Fitting a helical minibinder to DNA-binding protein HU

How can a helical bundle grip a surface where greasy strands lie beside loops bearing aspartates? Burying hydrocarbon is favorable, but taking water from a charged group carries a cost. Our target is DNA-binding protein HU from the FCB group. Every structure and change in binding here is computed, not measured.

Target: MTREELTRDIAARTGLSRREAGAAIEAALAIIEEALCRGDSVFLRGFGCFEPRPGLRRRARDPRGGGTMEIPSRTRPFFRPYDRLKEAVGRAMTEYIPSAFFHPGGPGIAKVSICGSFNDWNRDSDPMQRLPDGSWVAEIPLPAGRTFSYMFSVDGRLVPDPDPDVPRDDSGRSLRSL

Starting binder: DEFEPLEILLRYYIERLERKAARTGDPEEKRRLRERIAFFEATLEFLRSPGTSYEEKLPKMEEFYRTDARRIREEMAQ

Predicted structure:
């Protein structure tokens, strides 16, 4: 769901115009950001809270020599869902469809992986399997009723799906609708 | 499982043919695509059968790569 789709749905539910709904969403996001910048949390009863948190501790060279020490990183924004939201999402029956992906391969290709919105564009988490004919396949369980963008990482180079029947977004990324 | 990649490929091809059949307006082409889908679905069911041995699966795998996989790869290379 994009911000534009959210704006449309809010307008439809509230009777606001799309412009009014869009302005309200923009203001809400700005107010949340300003609060977090002050070190304040934003509490949304029955949903969750936005809160500032210290970043993960990092190991750094001890300037006094002889080792490492842990230091906190910069403050980070964080969202913490409350139990009602977690339980509602956990009770939702999400149908996962085993979704097959294919790359025709080519001479000299050693590795192919799939990355996309479903794995946060991680090039390493979803390697494809090479078939005897030199092609590559992977199966990814994906939620029904959603659209995902993806590309193949072919020996480290990102390329779109070469199937001409696969649509692409405005950025040239391939699209899979379930 | 050494046949899992072939099962994934068959599911990919079935899905691709289903999309093509949904788009075509020609009733004869749609019927031919659905017959081909039914053939691949039967092949997939055969490969998944718990009573099917490795020796029974291997000729199906080799035939598929020789004929259907090659043709589809050529179509995609256009």
């Amino acid at each position: 769901m994009t911000r534009e789709e959210l704006t449309r749905d809010i307008a439809a539910r509230t009777g606001l115009s799309r412009r009014e709904a869009g302005a309200a969403i923009e203001a809400a996001l700005a107010i949340i950001e300003e609060a977090l910048c002050r070190g304040d949390s934003v509490f949304l009863r029955g949903f969750g809270c936005f809160e500032p948190r210290p970043g993960l501790r990092r190991r750094a060279r001890d300037p006094r020599g002889g080792g490492t020490m842990e230091i906190p990183s910069r403050t980070r924004p964080f969202f913490r869902p409350y139990d009602r939201l977690k339980e509602a999402v956990g009770r939702a029956m999400t149908e996962y469809i085993p979704s097959a992906f294919f790359h025709p391969g080519g001479p000299g290709i050693a590795k192919v992986s799939i990355c996309g919105s479903f794995n946060d564009w991680n090039r390493d988490s979803d390697p494809m399997q090479r078939l005897p004919d030199g092609s590559w396949v992977a199966e990814i369980p994906l939620p029904a009723g959603r659209t995902f963008s993806y590309m193949f990482s072919v020996d480290g180079r990102l390329v779109p799906d070469p199937d001409p029947d696969v649509p692409r977004d405005d950025s040239g990324r391939s699209l899979r609708s379930l | 499982d050494e046949f899992e990649p072939l099962e994934i490929l068959l599911r990919y091809y079935i899905e691709r043919l289903e999309r093509k059949a949904a788009r075509t307006g020609d009733p004869e082409e749609k019927r031919r695509l659905r017959e081909r889908i039914a053939f691949f679905e039967a092949t997939l069911e055969f490969l998944r059968s718990p009573g099917t041995s490795y020796e029974e699966k291997l000729p199906k795998m080799e035939e598929f790569y020789r004929t259907d996989a090659r043709r589809i790869r050529e179509e995609m290379a256009q």

Swaps are always in the 78-residue binder, so higher residue numbers belong to the target. Each variant is made from the parent, the best design so far.

Problem. K20, in helix 1, has no steady target contact; Y65, in helix 3, rests against L131, P132 and D133. Is binding preserved, improved or reduced following K20R and Y65F?

Solution. Improved, the prediction says, and both swaps are kept. F65 touches only D133, and R73 loses a backbone hydrogen bond there, but R20 gains a salt bridge to D165, which may explain the benefit.

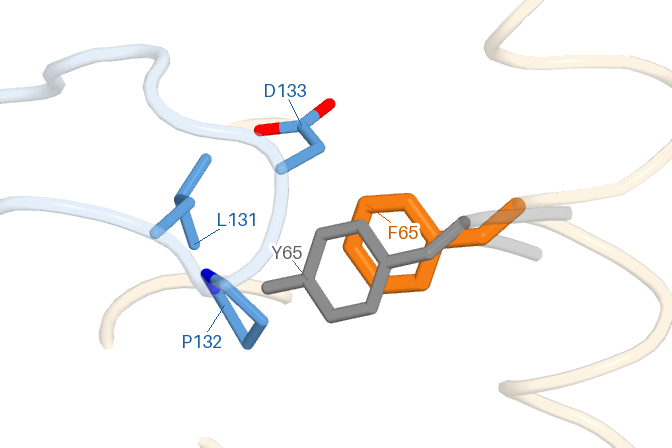
Y65F beside L131, P132 and D133, with the old side chain gray, the new orange and target residues blue. The close-ups each come from a single predicted structure, whose polar contacts are dashed; the description keeps to bonds found in a majority of the models.

Problem. F65 touches D133, while M76, also in helix 3, meets F102 and D163. Should the F65Y, M76V variant be considered a downgrade?

Solution. No, essentially a lateral move in predicted binding, so the parent stays. Y65 adds P132 and a hydrogen bond to D133's backbone, and V76 adds P104 and P162, without net benefit.

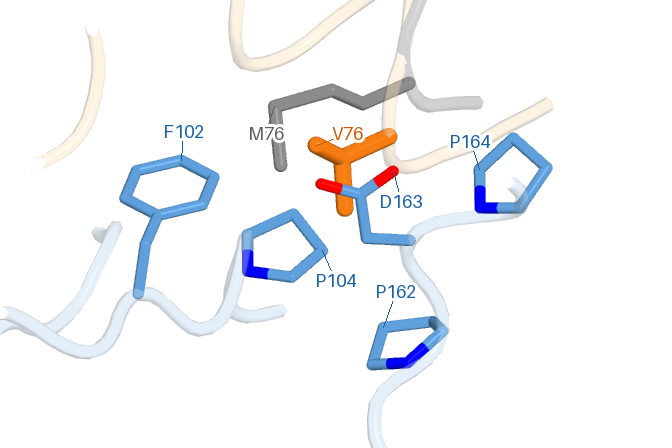
M76V beside F102, P104, P162 and D163.

Problem. R16, in helix 1, lies against D163 and forms salt bridges with D163 and D165; E75 grazes P164. Does the R16L, E75M variant bind more tightly than the parent?

Solution. No, less tightly in the model. Neither new residue holds a contact, and the Y12–D163 hydrogen bond and R20–D165 bridge also disappear. Leucine cannot pair with aspartates, the likely cause.

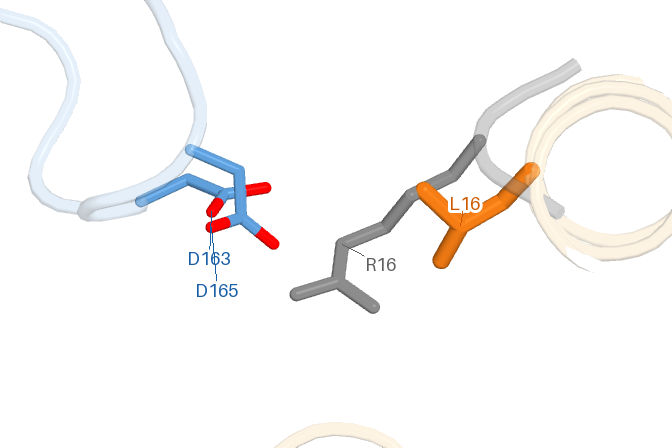
R16L beside D163 and D165.

Problem. Y12, in helix 1, covers A100, F101 and F102 and hydrogen-bonds to D163; E41, in helix 2, has no target partner. Is this a worse binder after Y12W and E41K?

Solution. No, it is predicted to bind better and becomes the parent. W12 covers the same strand, while K41 makes no contact. The larger ring may bury enough surface to outweigh losing the hydrogen bond and E15's salt bridge to R176.

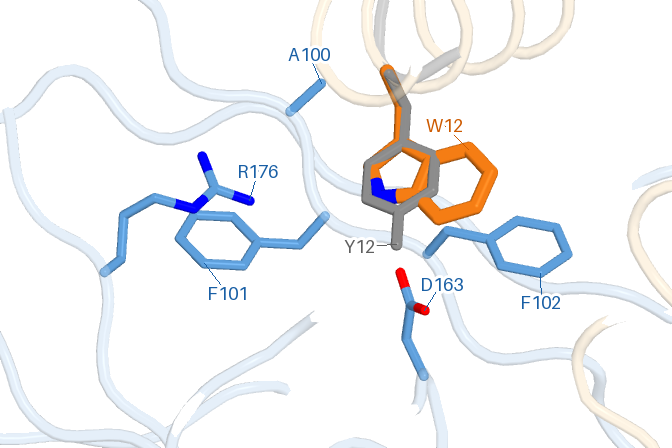
Y12W beside A100, F101, F102 and D163.

Problem. L6, in helix 1, leans on L131; R73, in helix 3, hydrogen-bonds to P104's backbone. Do L6N and R73T improve complementarity?

Solution. No, predicted binding worsens. N6 only brushes L131, T73 loses contact, and P5 and F65 slip from L131 and D133 respectively. Those losses apparently outweigh R11's new hydrogen bond to P98's backbone and the restored E15–R176 bridge.

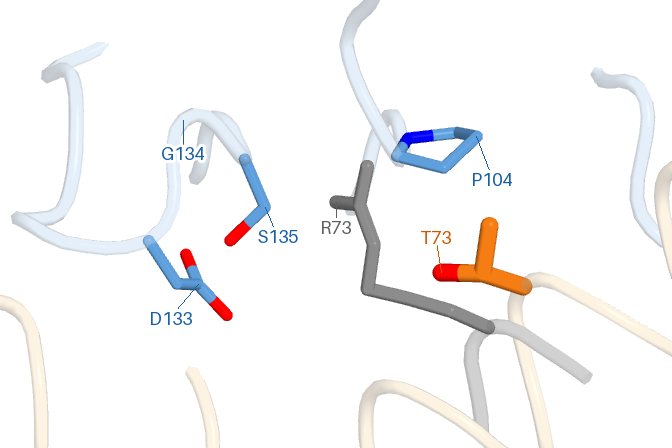
R73T beside P104 and D133.

Problem. In helix 1, R11 forms a salt bridge with E139, and R23 with D165. Do R11E and R23Q render the binder less effective?

Solution. Yes, far less effective by prediction, and the binder cannot be placed reliably. Glutamate would presumably repel E139, while glutamine offers D165 no charge.

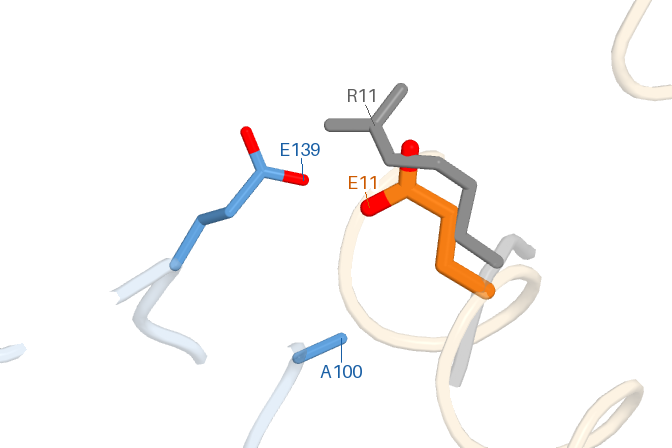
R11E beside A100 and E139, overlaid on the parent's pose.

Problem. R34, in helix 2, has no target partner; M76 now touches F102, P104, P162 and D163. Is binding preserved, improved or reduced following R34E and M76V?

Solution. Greatly improved in the model, and both swaps carry forward. V76 keeps those neighbors, E34 makes no contact, and R73 trades its hydrogen bond for packing against P104. Compact valine may fit better, but it brought no gain alongside F65Y, so the credit remains uncertain.

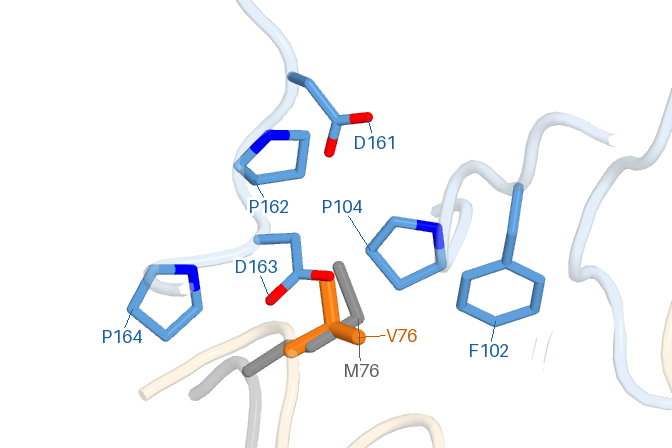
M76V among F102, P104, P162 and D163.

Problem. R16 still lies against D163 and bridges both aspartates; S53, in a loop, has no target partner. Should the R16K, S53T variant be considered a downgrade?

Solution. Yes, a large predicted downgrade. K16 keeps the bridges but no longer nestles against D163, R73 leaves P104, and T53 makes no contact. Arginine's flat guanidinium may matter beyond its charge, though S53T could contribute.

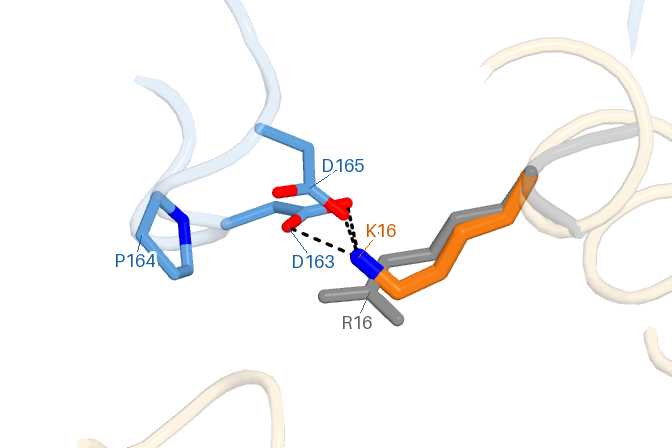
R16K beside D163, P164 and D165.

Problem. F65 now covers L131, P132 and D133; R73 touches P104 and forms a salt bridge with D133. Does the F65N, R73H variant bind more tightly?

Solution. No, far less tightly by prediction, with no dependable binding geometry. Asparagine lacks the ring's greasy face, and histidine is short and mostly neutral, so both holds on this loop probably weaken.

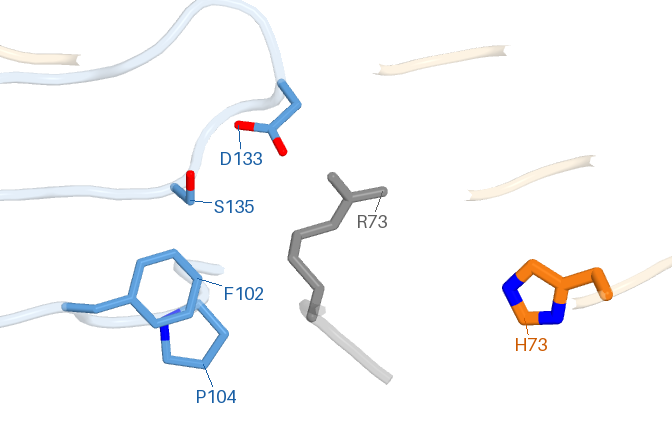
R73H beside P104 and D133, overlaid on the parent's pose.

Problem. Neither E29, in helix 2, nor M61, in helix 3, steadily touches the target. Is this a worse binder after E29L and M61S?

Solution. No, it is expected to bind better, and we keep both. Neither new side chain engages the target, so contacts do not explain the gain.

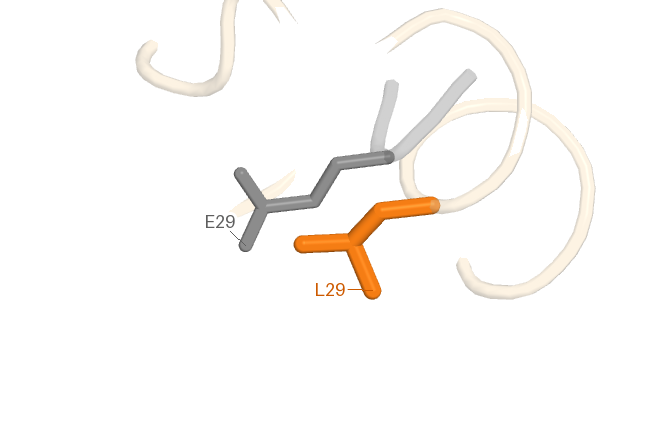
E29L, with no target residue near enough to draw.

Problem. A42, in helix 2, and A77, near the end of helix 3, also lack target partners. Do A42G and A77L improve complementarity?

Solution. Yes, modelled binding improves, giving a new parent. G42 makes no contact, but L77 reaches P104, plausibly burying a proline ring that alanine was too short to cover.

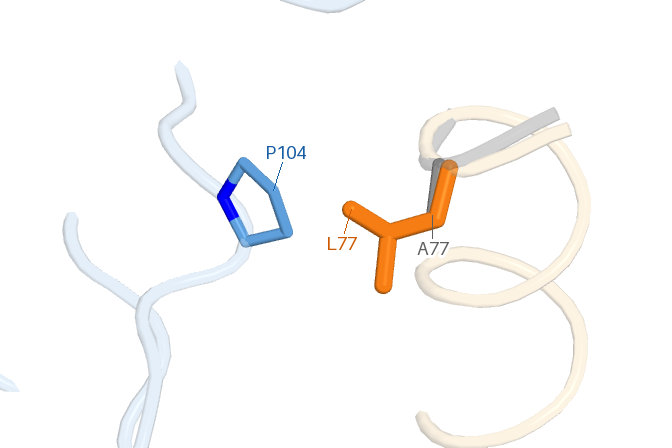
A77L beside P104.

Problem. R20 pairs with D165, while R73 touches P104 and pairs with D133. Do R20E and R73T render the binder less effective?

Solution. Yes, far less effective in the prediction, which finds no trustworthy arrangement. Threonine cannot replace the salt bridge, and glutamate probably repels D165.

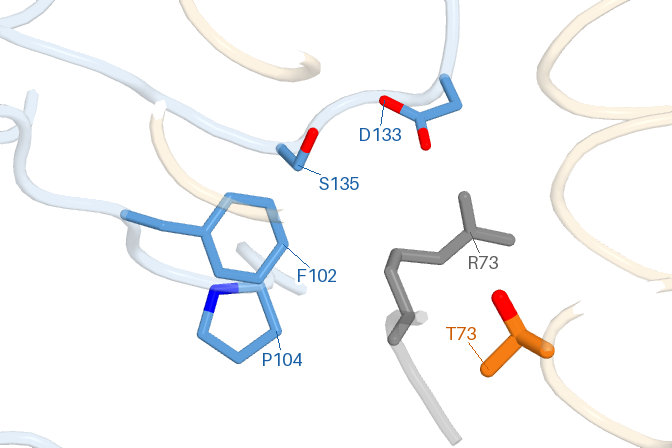
R73T beside P104 and D133, overlaid on the parent's pose.

Problem. In helix 1, L9 sits against F102, L131 and V137, and R19 lies near the like-charged R176. Is binding preserved, improved or reduced following L9R and R19Q?

Solution. Reduced, by prediction. Q19 removes the like-charge pairing. R9 keeps leucine's neighbors, bridges to D133 and hydrogen-bonds to S135, but R73 exchanges D133 for P104's backbone and I72 leaves F102. Arginine may be costly to bury here, and may steal R73's partner.

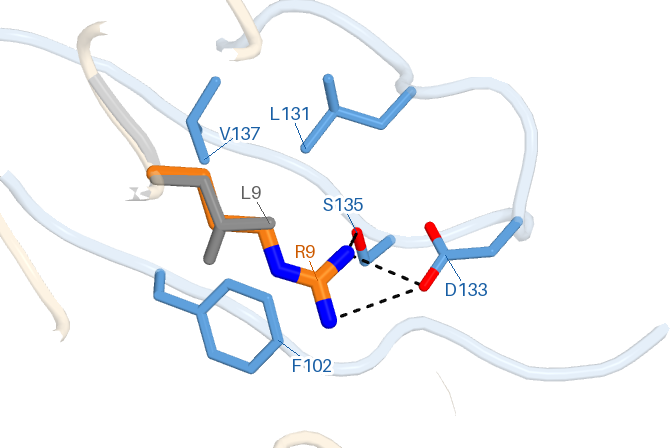
L9R among F102, L131, D133, S135 and V137.

Problem. P5, early in helix 1, touches Q129 and L131; F65 covers L131, P132 and D133. Should the P5M, F65P variant be considered a downgrade?

Solution. Yes, a steep predicted downgrade, leaving the binder's placement uncertain. Proline at 65 removes the aromatic ring and probably distorts helix 3; methionine's share is unknown.

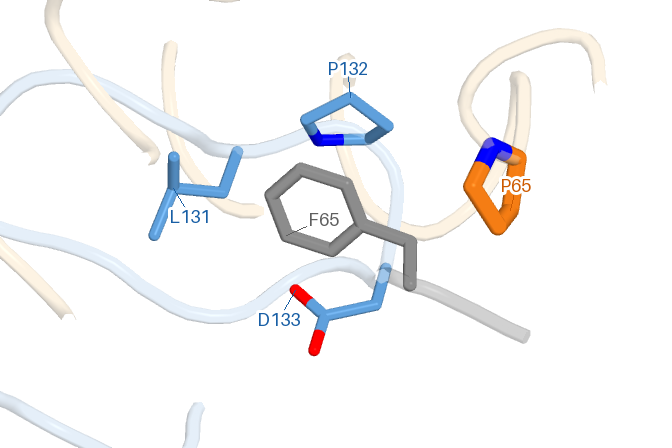
F65P beside L131, P132 and D133, overlaid on the parent's pose.

Problem. R16 holds D163 and D165, and E75 skims P164. Does the R16N, E75Q variant bind more tightly?

Solution. No, far less tightly in the model, and no convincing complex emerges. Short, neutral asparagine likely cannot hold the aspartates, consistent with the other replacements of R16.

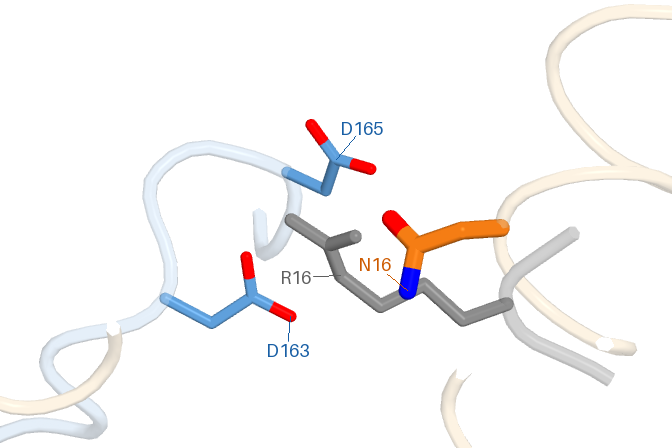
R16N beside D163 and D165, overlaid on the parent's pose.

Problem. W12 covers A100, F101 and F102, and F65 covers L131, P132 and D133. Is this a worse binder after W12T and F65R?

Solution. Yes, it is predicted to bind far worse, with no reliable docking position. Losing both rings probably leaves greasy surface uncovered, which arginine's possible attraction to D133 cannot offset.

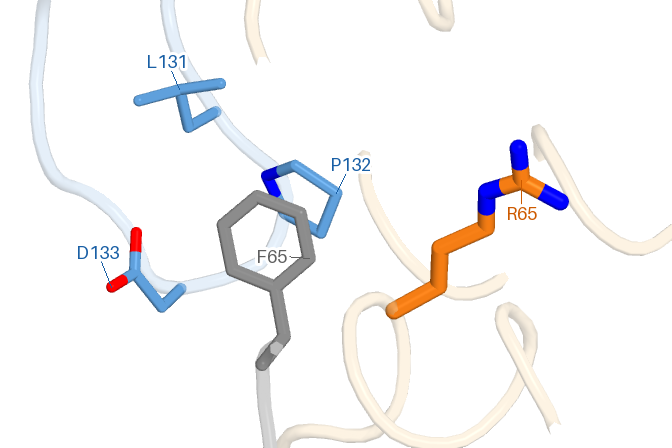
F65R beside L131, P132 and D133, overlaid on the parent's pose.

The best design carries Y12W, K20R, E29L, R34E, E41K, A42G, M61S, Y65F, M76V and A77L. Its interface is confidently modelled, and its predicted binding is far better than the starting binder's.

Final binder: DEFEPLEILLRWYIERLERRAARTGDPELKRRLEERIAFFKGTLEFLRSPGTSYEEKLPKSEEFFRTDARRIREEVLQ

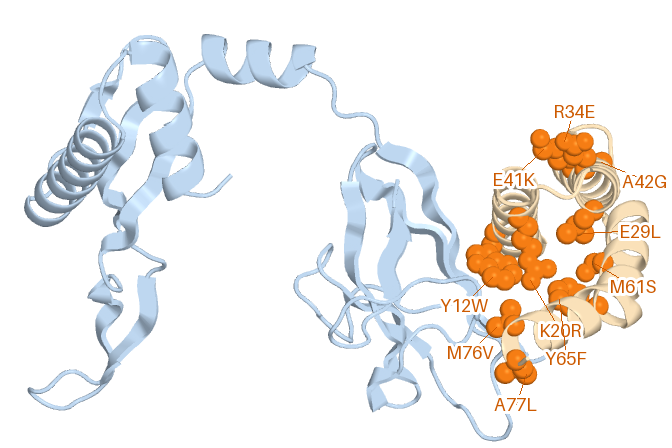
The final complex, with the target pale blue, the binder pale orange and changed side chains as orange spheres.

What does this target want? The predictions favor a nonpolar center: binder I8, L9 and W12 over the strands carrying A100, F102, L131 and V137, an aromatic ring at 65 against L131 through D133, and V76 and L77 near P104. Around it they favor arginines, with R11 facing E139, R16 facing D163 and D165, R20 and R23 facing D165, and R73 facing D133.

They disfavor acids opposite the target's acids, charge at 9, loss of the rings at 12 and 65, and replacement of R16, even by lysine. Because swaps came in pairs, each preference remains an inference.